# Side-chain replacements in a nanobody against a Mycoplasma single-stranded DNA-binding protein

The target was a single-stranded DNA-binding protein from an unclassified Mycoplasma.

Target sequence: MVNQVFLIGRLVRNPELFETANKTEVAKITLAIQKGYKNQDGIYEVDYINCTLWRGIAKSICDYCKKGDTIAVRGKLESNRYEKDGKMVYSTDVIAEKISFISSKKEEIKKEIE

Starting nanobody, numbered sequentially along the chain: DVQLVESGGGVVQPGGSLRLSCVASGYPFSDLAMGWYRQAPGKEREKVAHIDPLDVTGYADSAKGRFTISRDESKNTVYLQMNSLRPEDTAAYYCRALNVPRLIPYWGQGTLVTVSS

Structure prediction before any mutation:
């Protein structure tokens, strides 16, 4: 069975580290990923993809990354279902499993963090 | 939650210039992807330009070389400088904000631009 997502994009804001009620470290990020094709108006649109990072990966992205940095994310899709205001809410979330740093201004330096 | 107020529209002769402004409130401006759209009577709304939280810009083919999008975070304002205006630029111009983390679009009420002799 295969469940894998590969993303390369730019951080739209500085990552921030949070803790859950259970003292688990989490970071939520958004990647800007430009589409590979133009729309009808001649514009390359941008996809904004939300990713959730847990524990060591969350701490690492907060320690090493800032707004505008290009990173690679390897992760999985996770389906979620929960009740909110008497209605079922369904979501599909990107959960990061590894990150790699990609520098756009300097010598290319890759560092995988798990 | 995001409120957008456009200004700067008006009547101008062909070849003239206008600067549109859009003031955003109700959400951190640095987290908004901003854009300008326009709709001429009887036509579909079309994208003119955008600027994202990383200051990356994009322009429709109809706007390239004549229009410039910019923003000023200190004033929570996005601008569209429109130069070399043509009659076909006549439209209602709308500011749009995309709340990047929630991916929810918000629209202003629009400002009218008329280019005529």
């Amino acid at each position: 069975m295969v469940n894998q997502v590969f993303l390369i994009g730019r951080l739209v804001r500085n990552p921030e580290l949070f803790e859950t009620a259970n003292k688990t470290e989490v970071a939520k990020i958004t990647l800007a990923i430009q589409k590979g094709y133009k729309n009808q108006d001649g514009i390359y649109e941008v996809d904004y993809i939300n990713c959730t990072l847990w524990r060591g990966i969350a701490k690492s992205i907060c320690d090493y990354c800032k707004k505008g940095d290009t990173i690679a994310v390897r992760g999985k899709l996770e389906s979620n279902r929960y009740e909110k205001d008497g209605k079922m809410v369904y979501s599909t979330d990107v959960i990061a499993e590894k990150i790699s740093f990609i520098s756009s201004k300097k010598e290319e330096i890759k560092k995988e963090i798990e | 939650d995001v409120q957008l107020v456009e200004s700067g529209g008006g009547v101008v002769q062909p070849g003239g210039s206008l600067r549109l402004s859009c003031v955003a409130s109700g959400y951190p401006f640095s987290d908004l992807a901003m854009g300008w759209y326009r709709q001429a009577p009887g036509k579909e709304r079309e994208k003119v330009a955008h600027i994202d939280p990383l200051d990356v810009t994009g322009y429709a083919d109809s706007a390239k070389g004549r229009f410039t999008i910019s923003r000023d975070e200190s004033k929570n304002t996005v601008y569209l400088q429109m130069n070399s205006l043509r009659p076909e630029d006549t439209a209602a111009y709308y500011c749009r904000a995309l709340n990047v983390p929630r991916l929810i679009p918000y629209w202003g009420q629009g400002t009218l631009v008329t280019v005529s002799s």

All structures and binding changes described here were predicted by computation, and none was observed experimentally.

Round 1. Introduced into the binder's CDR2, L54Q gave a predicted affinity that was severely compromised. The leucine had rested against target R10, V12 and K67, whereas the glutamine variant could not be placed reliably on the target. Valine and the hydrocarbon stems of arginine and lysine can form a nonpolar surface, which probably suited leucine better than an amide. The starting design remained the running best.

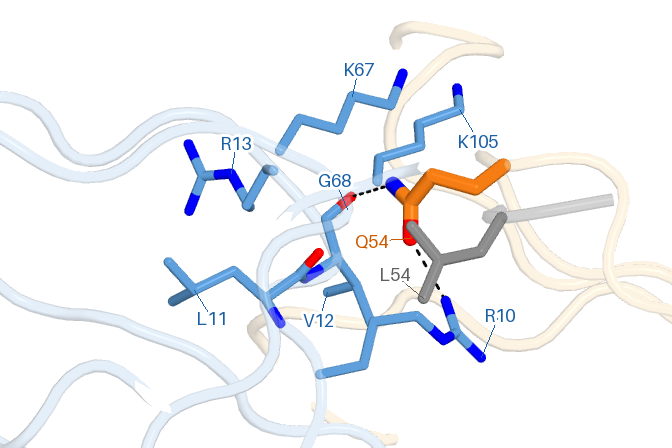
L54Q beside target R10, V12 and K67, with the old side chain in gray, the new one in orange and target residues in blue. Dashes in these pictures mark polar contacts in a single prediction; the text follows the consensus of the predictions, so the two can differ.

Round 2. The D52W variant was predicted to lose much of its affinity for the target. The CDR2 aspartate had only grazed target Y48, and no dependable complex emerged with tryptophan. The large ring may have crowded the interface or distorted the loop, although so light an original contact did not establish the cause. D52 was retained.

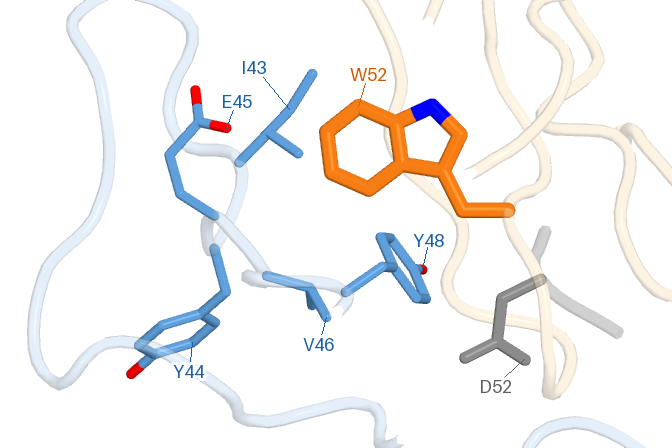
D52W with target I43, E45 and Y48.

Round 3. When P53E was introduced, the model showed far looser binding, and the replacement was discarded. This CDR2 proline had made a backbone hydrogen bond to target K67. Glutamate might have paired with that lysine, but the variant had no well-defined binding mode. The proline ring may have held the loop in the shape that the hydrogen bond required.

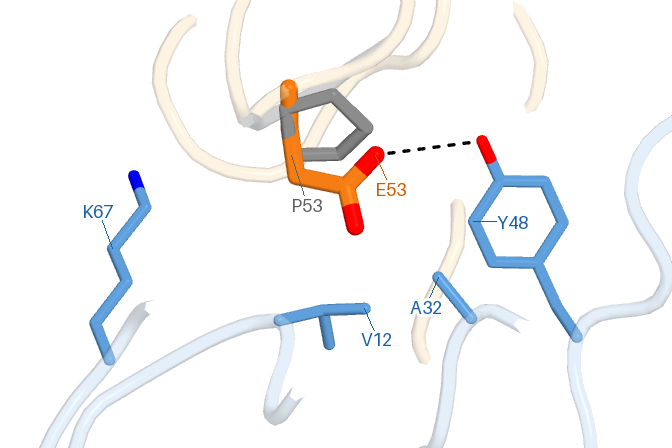
P53E with target V12, Y48 and K67.

Round 4. The computed consequence of L54W was greatly weakened binding. The leucine's fit against target R10, V12 and K67 gave way to an uncertain arrangement of the two proteins. Together with round 1, this suggested that hydrophobicity alone was insufficient and that size or shape also mattered at this CDR2 position. Leucine stayed.

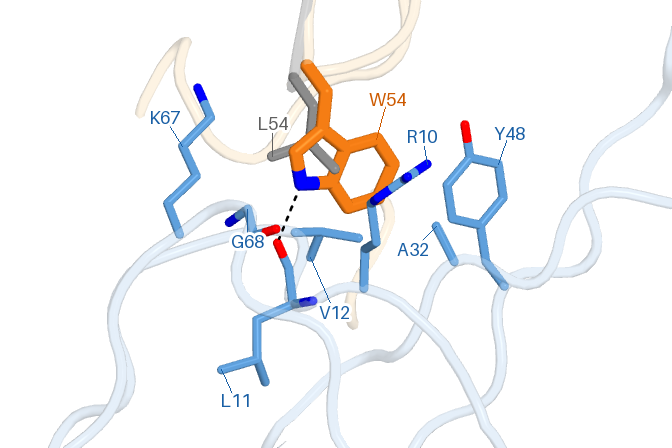
L54W with target R10, V12, K67 and G68.

Round 5. Placed in CDR3, L103W gave a modelled affinity far below that of the running best. The leucine had lain against target Y48. Tryptophan can stack on tyrosine, but no credible complex was obtained, possibly because its rigid double ring did not fit the available space. The starting design was kept.

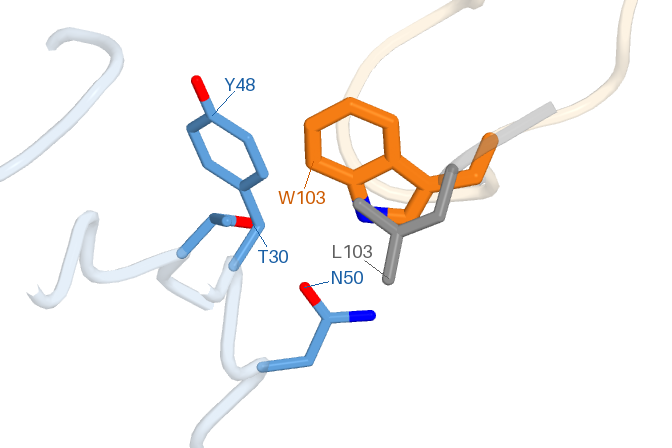
L103W with target T30, Y48 and N50.

Round 6. The L103Q variant was predicted to gain affinity for the target and became the running best. Like leucine, glutamine lay against target Y48, and it also formed a hydrogen bond to that residue's backbone. Y48 belongs to a strand, where an exposed backbone group can offer a partner to an amide. A slender side chain that both packed and hydrogen-bonded plausibly suited this spot better than leucine or the bulky tryptophan.

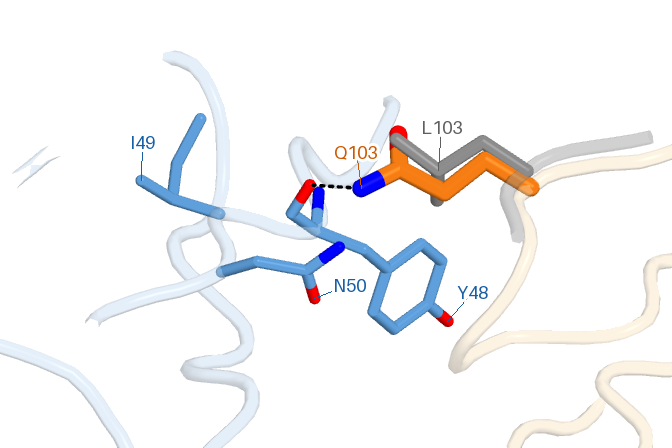
L103Q with target Y48, I49 and N50.

Round 7. On introducing H50I, the calculation indicated much looser binding. The CDR2 histidine had brushed target I43, Y44 and E45, while isoleucine settled against I43. In the binder's framework, K47 gained packing with target D41, and D61 gained a salt bridge with target K38. These apparently favorable contacts did not explain the loss. The L103Q design remained the running best.

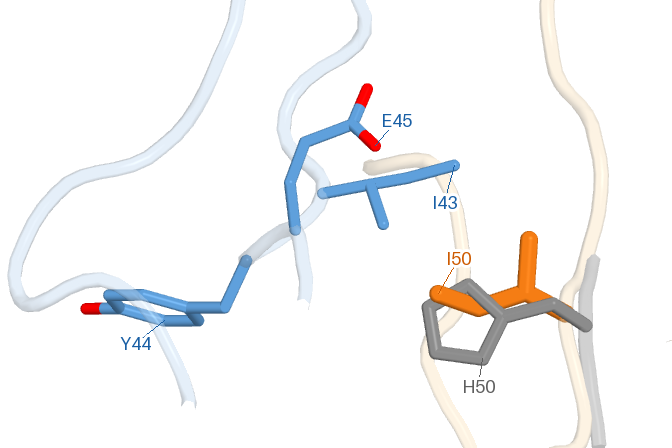
H50I with target I43, Y44 and E45.

Round 8. The predicted consequence of S30G was essentially preserved binding. The CDR1 serine had been in marginal contact with target V12 and K67, and glycine made a backbone hydrogen bond to K67. Glycine's flexibility may have allowed that approach while also making the loop costlier to order. With no clear advantage, the replacement was not carried forward.

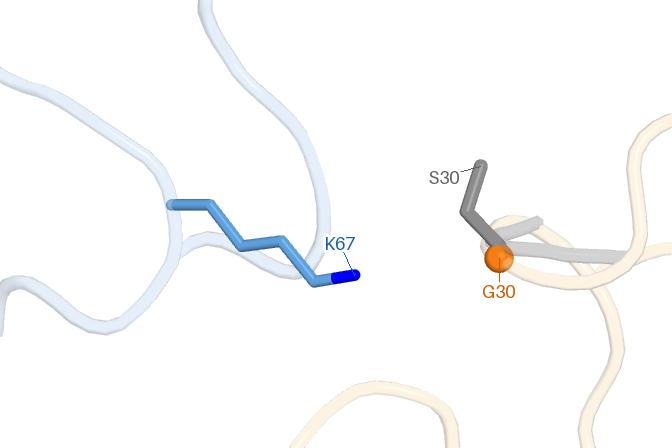
S30G with target K67.

Round 9. Introduced into CDR2, L54I left the computed affinity about the same. In the running best, leucine contacted target R10, L11, V12 and K67, and isoleucine covered a similar patch, exchanging L11 for G68. Binder K47 lost its backbone hydrogen bond to target D41, and binder A60 lost its packing on that residue. The tolerance of an isomer, unlike glutamine or tryptophan, supported a preference for a medium-sized aliphatic side chain. L54 was retained.

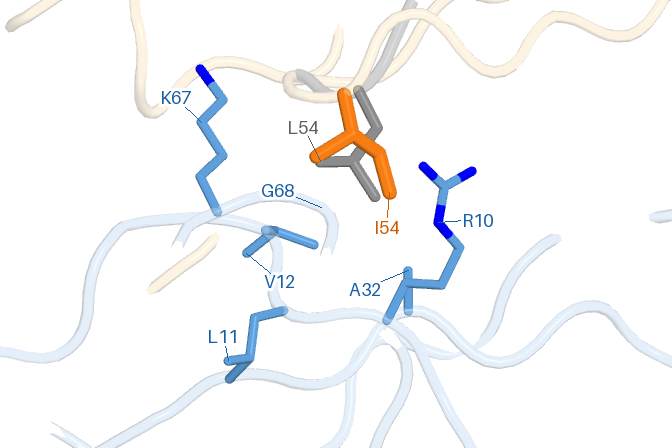
L54I with target R10, L11, V12, K67 and G68.

Round 10. The P101V variant was expected to gain affinity for the target. In the running best, this CDR3 proline made a backbone hydrogen bond to target N50. Valine kept that bond and added packing against target R13, although neighboring binder V100 lost contact with target T30. The branched side chain may have fitted the arginine's hydrocarbon stem better, and removing proline may have let the loop adjust. The design carrying L103Q + P101V became the running best.

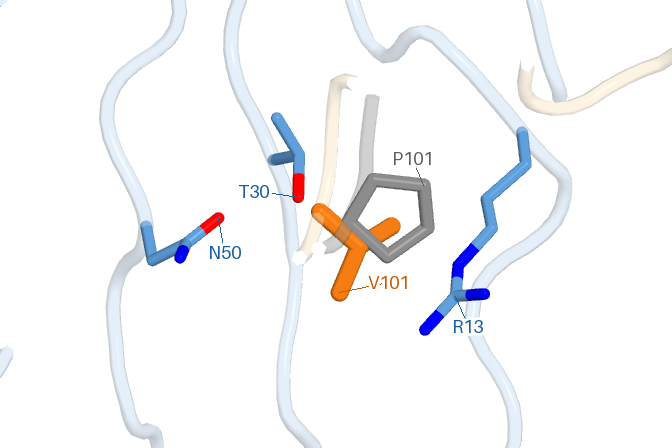
P101V with target R13, T30 and N50.

Round 11. When L54E was introduced, the model showed looser binding, and the replacement was dropped. Glutamate gave up the leucine's packing on target R10, L11 and V12. It instead lay against target K67 and G68, with a salt bridge to K67 and a backbone hydrogen bond to target K105. Binder D52 also formed a salt bridge with target R10, against which binder V56 now packed. Charge pairing may explain why the loss was smaller than with glutamine, which had been tried in the starting design, but it apparently could not make up for the leucine's nonpolar fit.

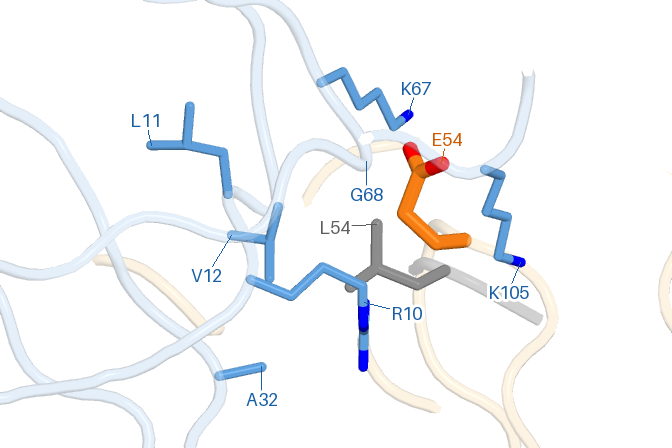
L54E with target R10, V12, K67, G68 and K105.

Round 12. The modelled consequence of N99D was little change in binding. Neither asparagine nor aspartate at this CDR3 position contacted the target persistently, so the added charge had no evident partner. Binder A60 lost its packing on target D41 without an appreciable effect. The running best was unchanged.

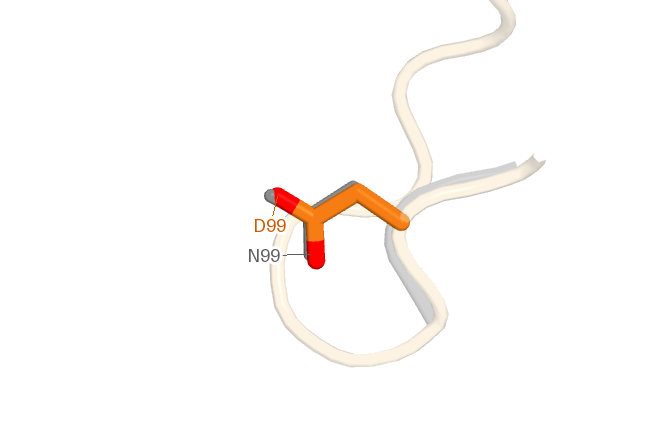
N99D, with no target residue near enough to be drawn.

Round 13. Placed in CDR2, Y59R gave a predicted affinity that was roughly conserved. Tyrosine and arginine both only skimmed target G42 and I43. The position probably lay too far toward the rim of the interface for the exchange of a ring for a positive charge to matter. Y59 stayed.

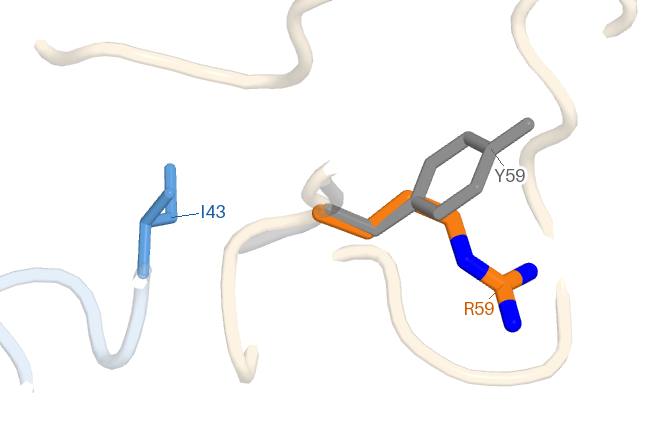
Y59R with target I43.

Round 14. The D55N variant was computed to keep approximately the affinity of the running best. This CDR2 position had no lasting target contact before or after its charge was removed. Binder framework residue R71 no longer lay close to target K67, but separating these like charges brought no clear benefit. The replacement was not adopted.

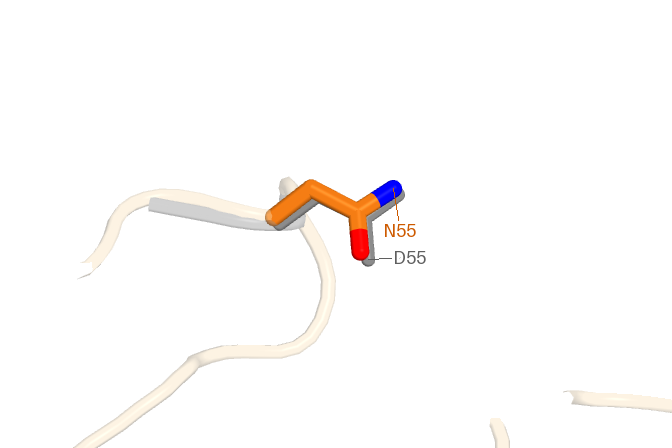
D55N, with no target residue within drawing range.

Round 15. On introducing P53Y, the prediction showed far looser binding, and proline was retained. Its backbone hydrogen bond to target K67 could not be assessed in the variant, whose position on the target was unresolved. Since an acidic and an aromatic replacement had both fared badly, the compact shape or backbone restraint of proline probably mattered in this part of CDR2.

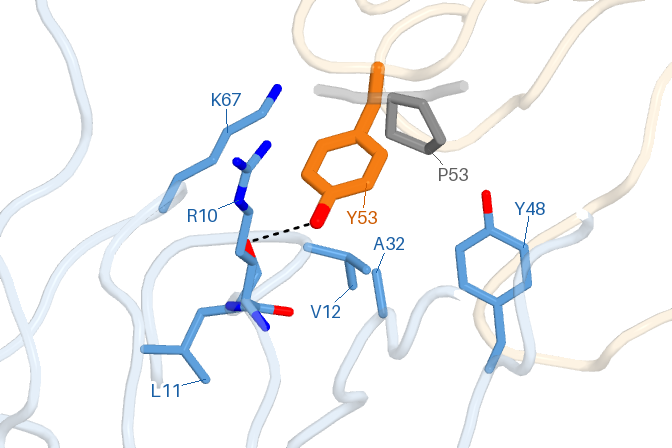
P53Y with target V12, A32, Y48 and K67.

Round 16. The expected consequence of P28N was broadly preserved binding. Neither residue at this CDR1 position engaged the target steadily. Unlike binder P53, this proline was apparently not needed to support an interface contact. The running best was kept.

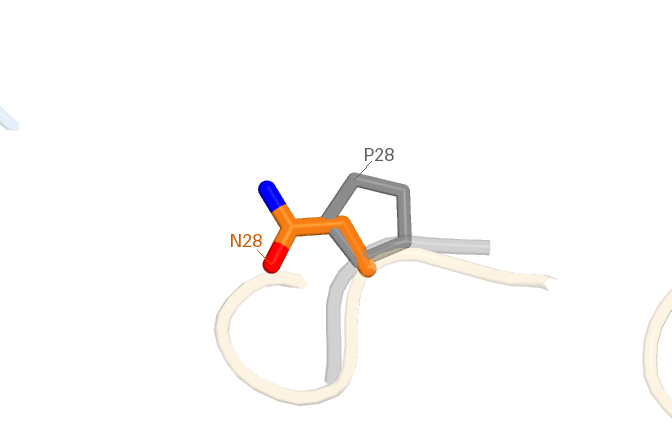
P28N, with no target residue close enough to appear.

The best design overall carried L103Q + P101V, both in CDR3. It was predicted to bind far better than the starting nanobody, and its interface was modelled with confidence.

Final sequence: DVQLVESGGGVVQPGGSLRLSCVASGYPFSDLAMGWYRQAPGKEREKVAHIDPLDVTGYADSAKGRFTISRDESKNTVYLQMNSLRPEDTAAYYCRALNVVRQIPYWGQGTLVTVSS

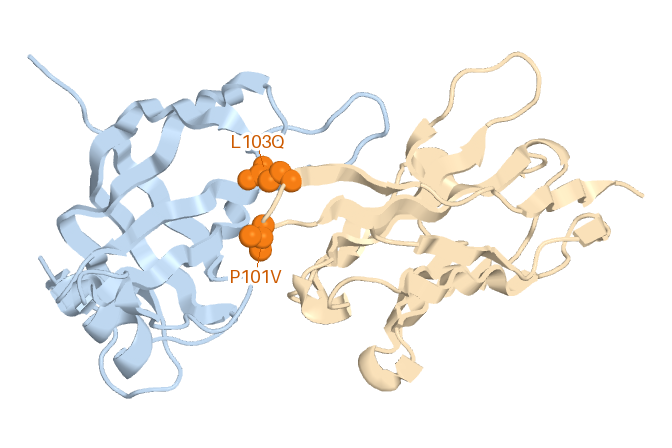
The final complex, with the target in pale blue, the binder in pale orange and the side chains changed by L103Q + P101V as orange spheres.

Against this target, the predictions favored a binder built around target Y48 and the nearby surface of R10, V12, R13 and K67. Binder A33, L98, V100 and Q103 gathered on Y48. Position 103 was best served by glutamine, which combined packing with a hydrogen bond to the target backbone. Position 101 favored valine, which lay against target R13 and kept the backbone hydrogen bond to target N50. In CDR2, the predictions favored leucine or isoleucine at 54, proline at 53, and the original H50 and D52 over the replacements tried.

The interface also included a salt bridge from binder D31 to target R13, and framework contacts from K47, A60 and D61 to the target loop spanning D41 to E45. These binder positions were not varied, so their preferences remained unknown. The replacements at binder positions 28, 30, 55, 59 and 99 made little predicted difference.

The predictions argued against large aromatic side chains at binder positions 52, 53, 54 and 103, against glutamate at 53, and against glutamine or glutamate at 54, despite the basic target residues nearby. Added contacts alone did not ensure a predicted gain, and both improvements came from modestly sized, uncharged side chains that preserved their own position's existing contact while adding another.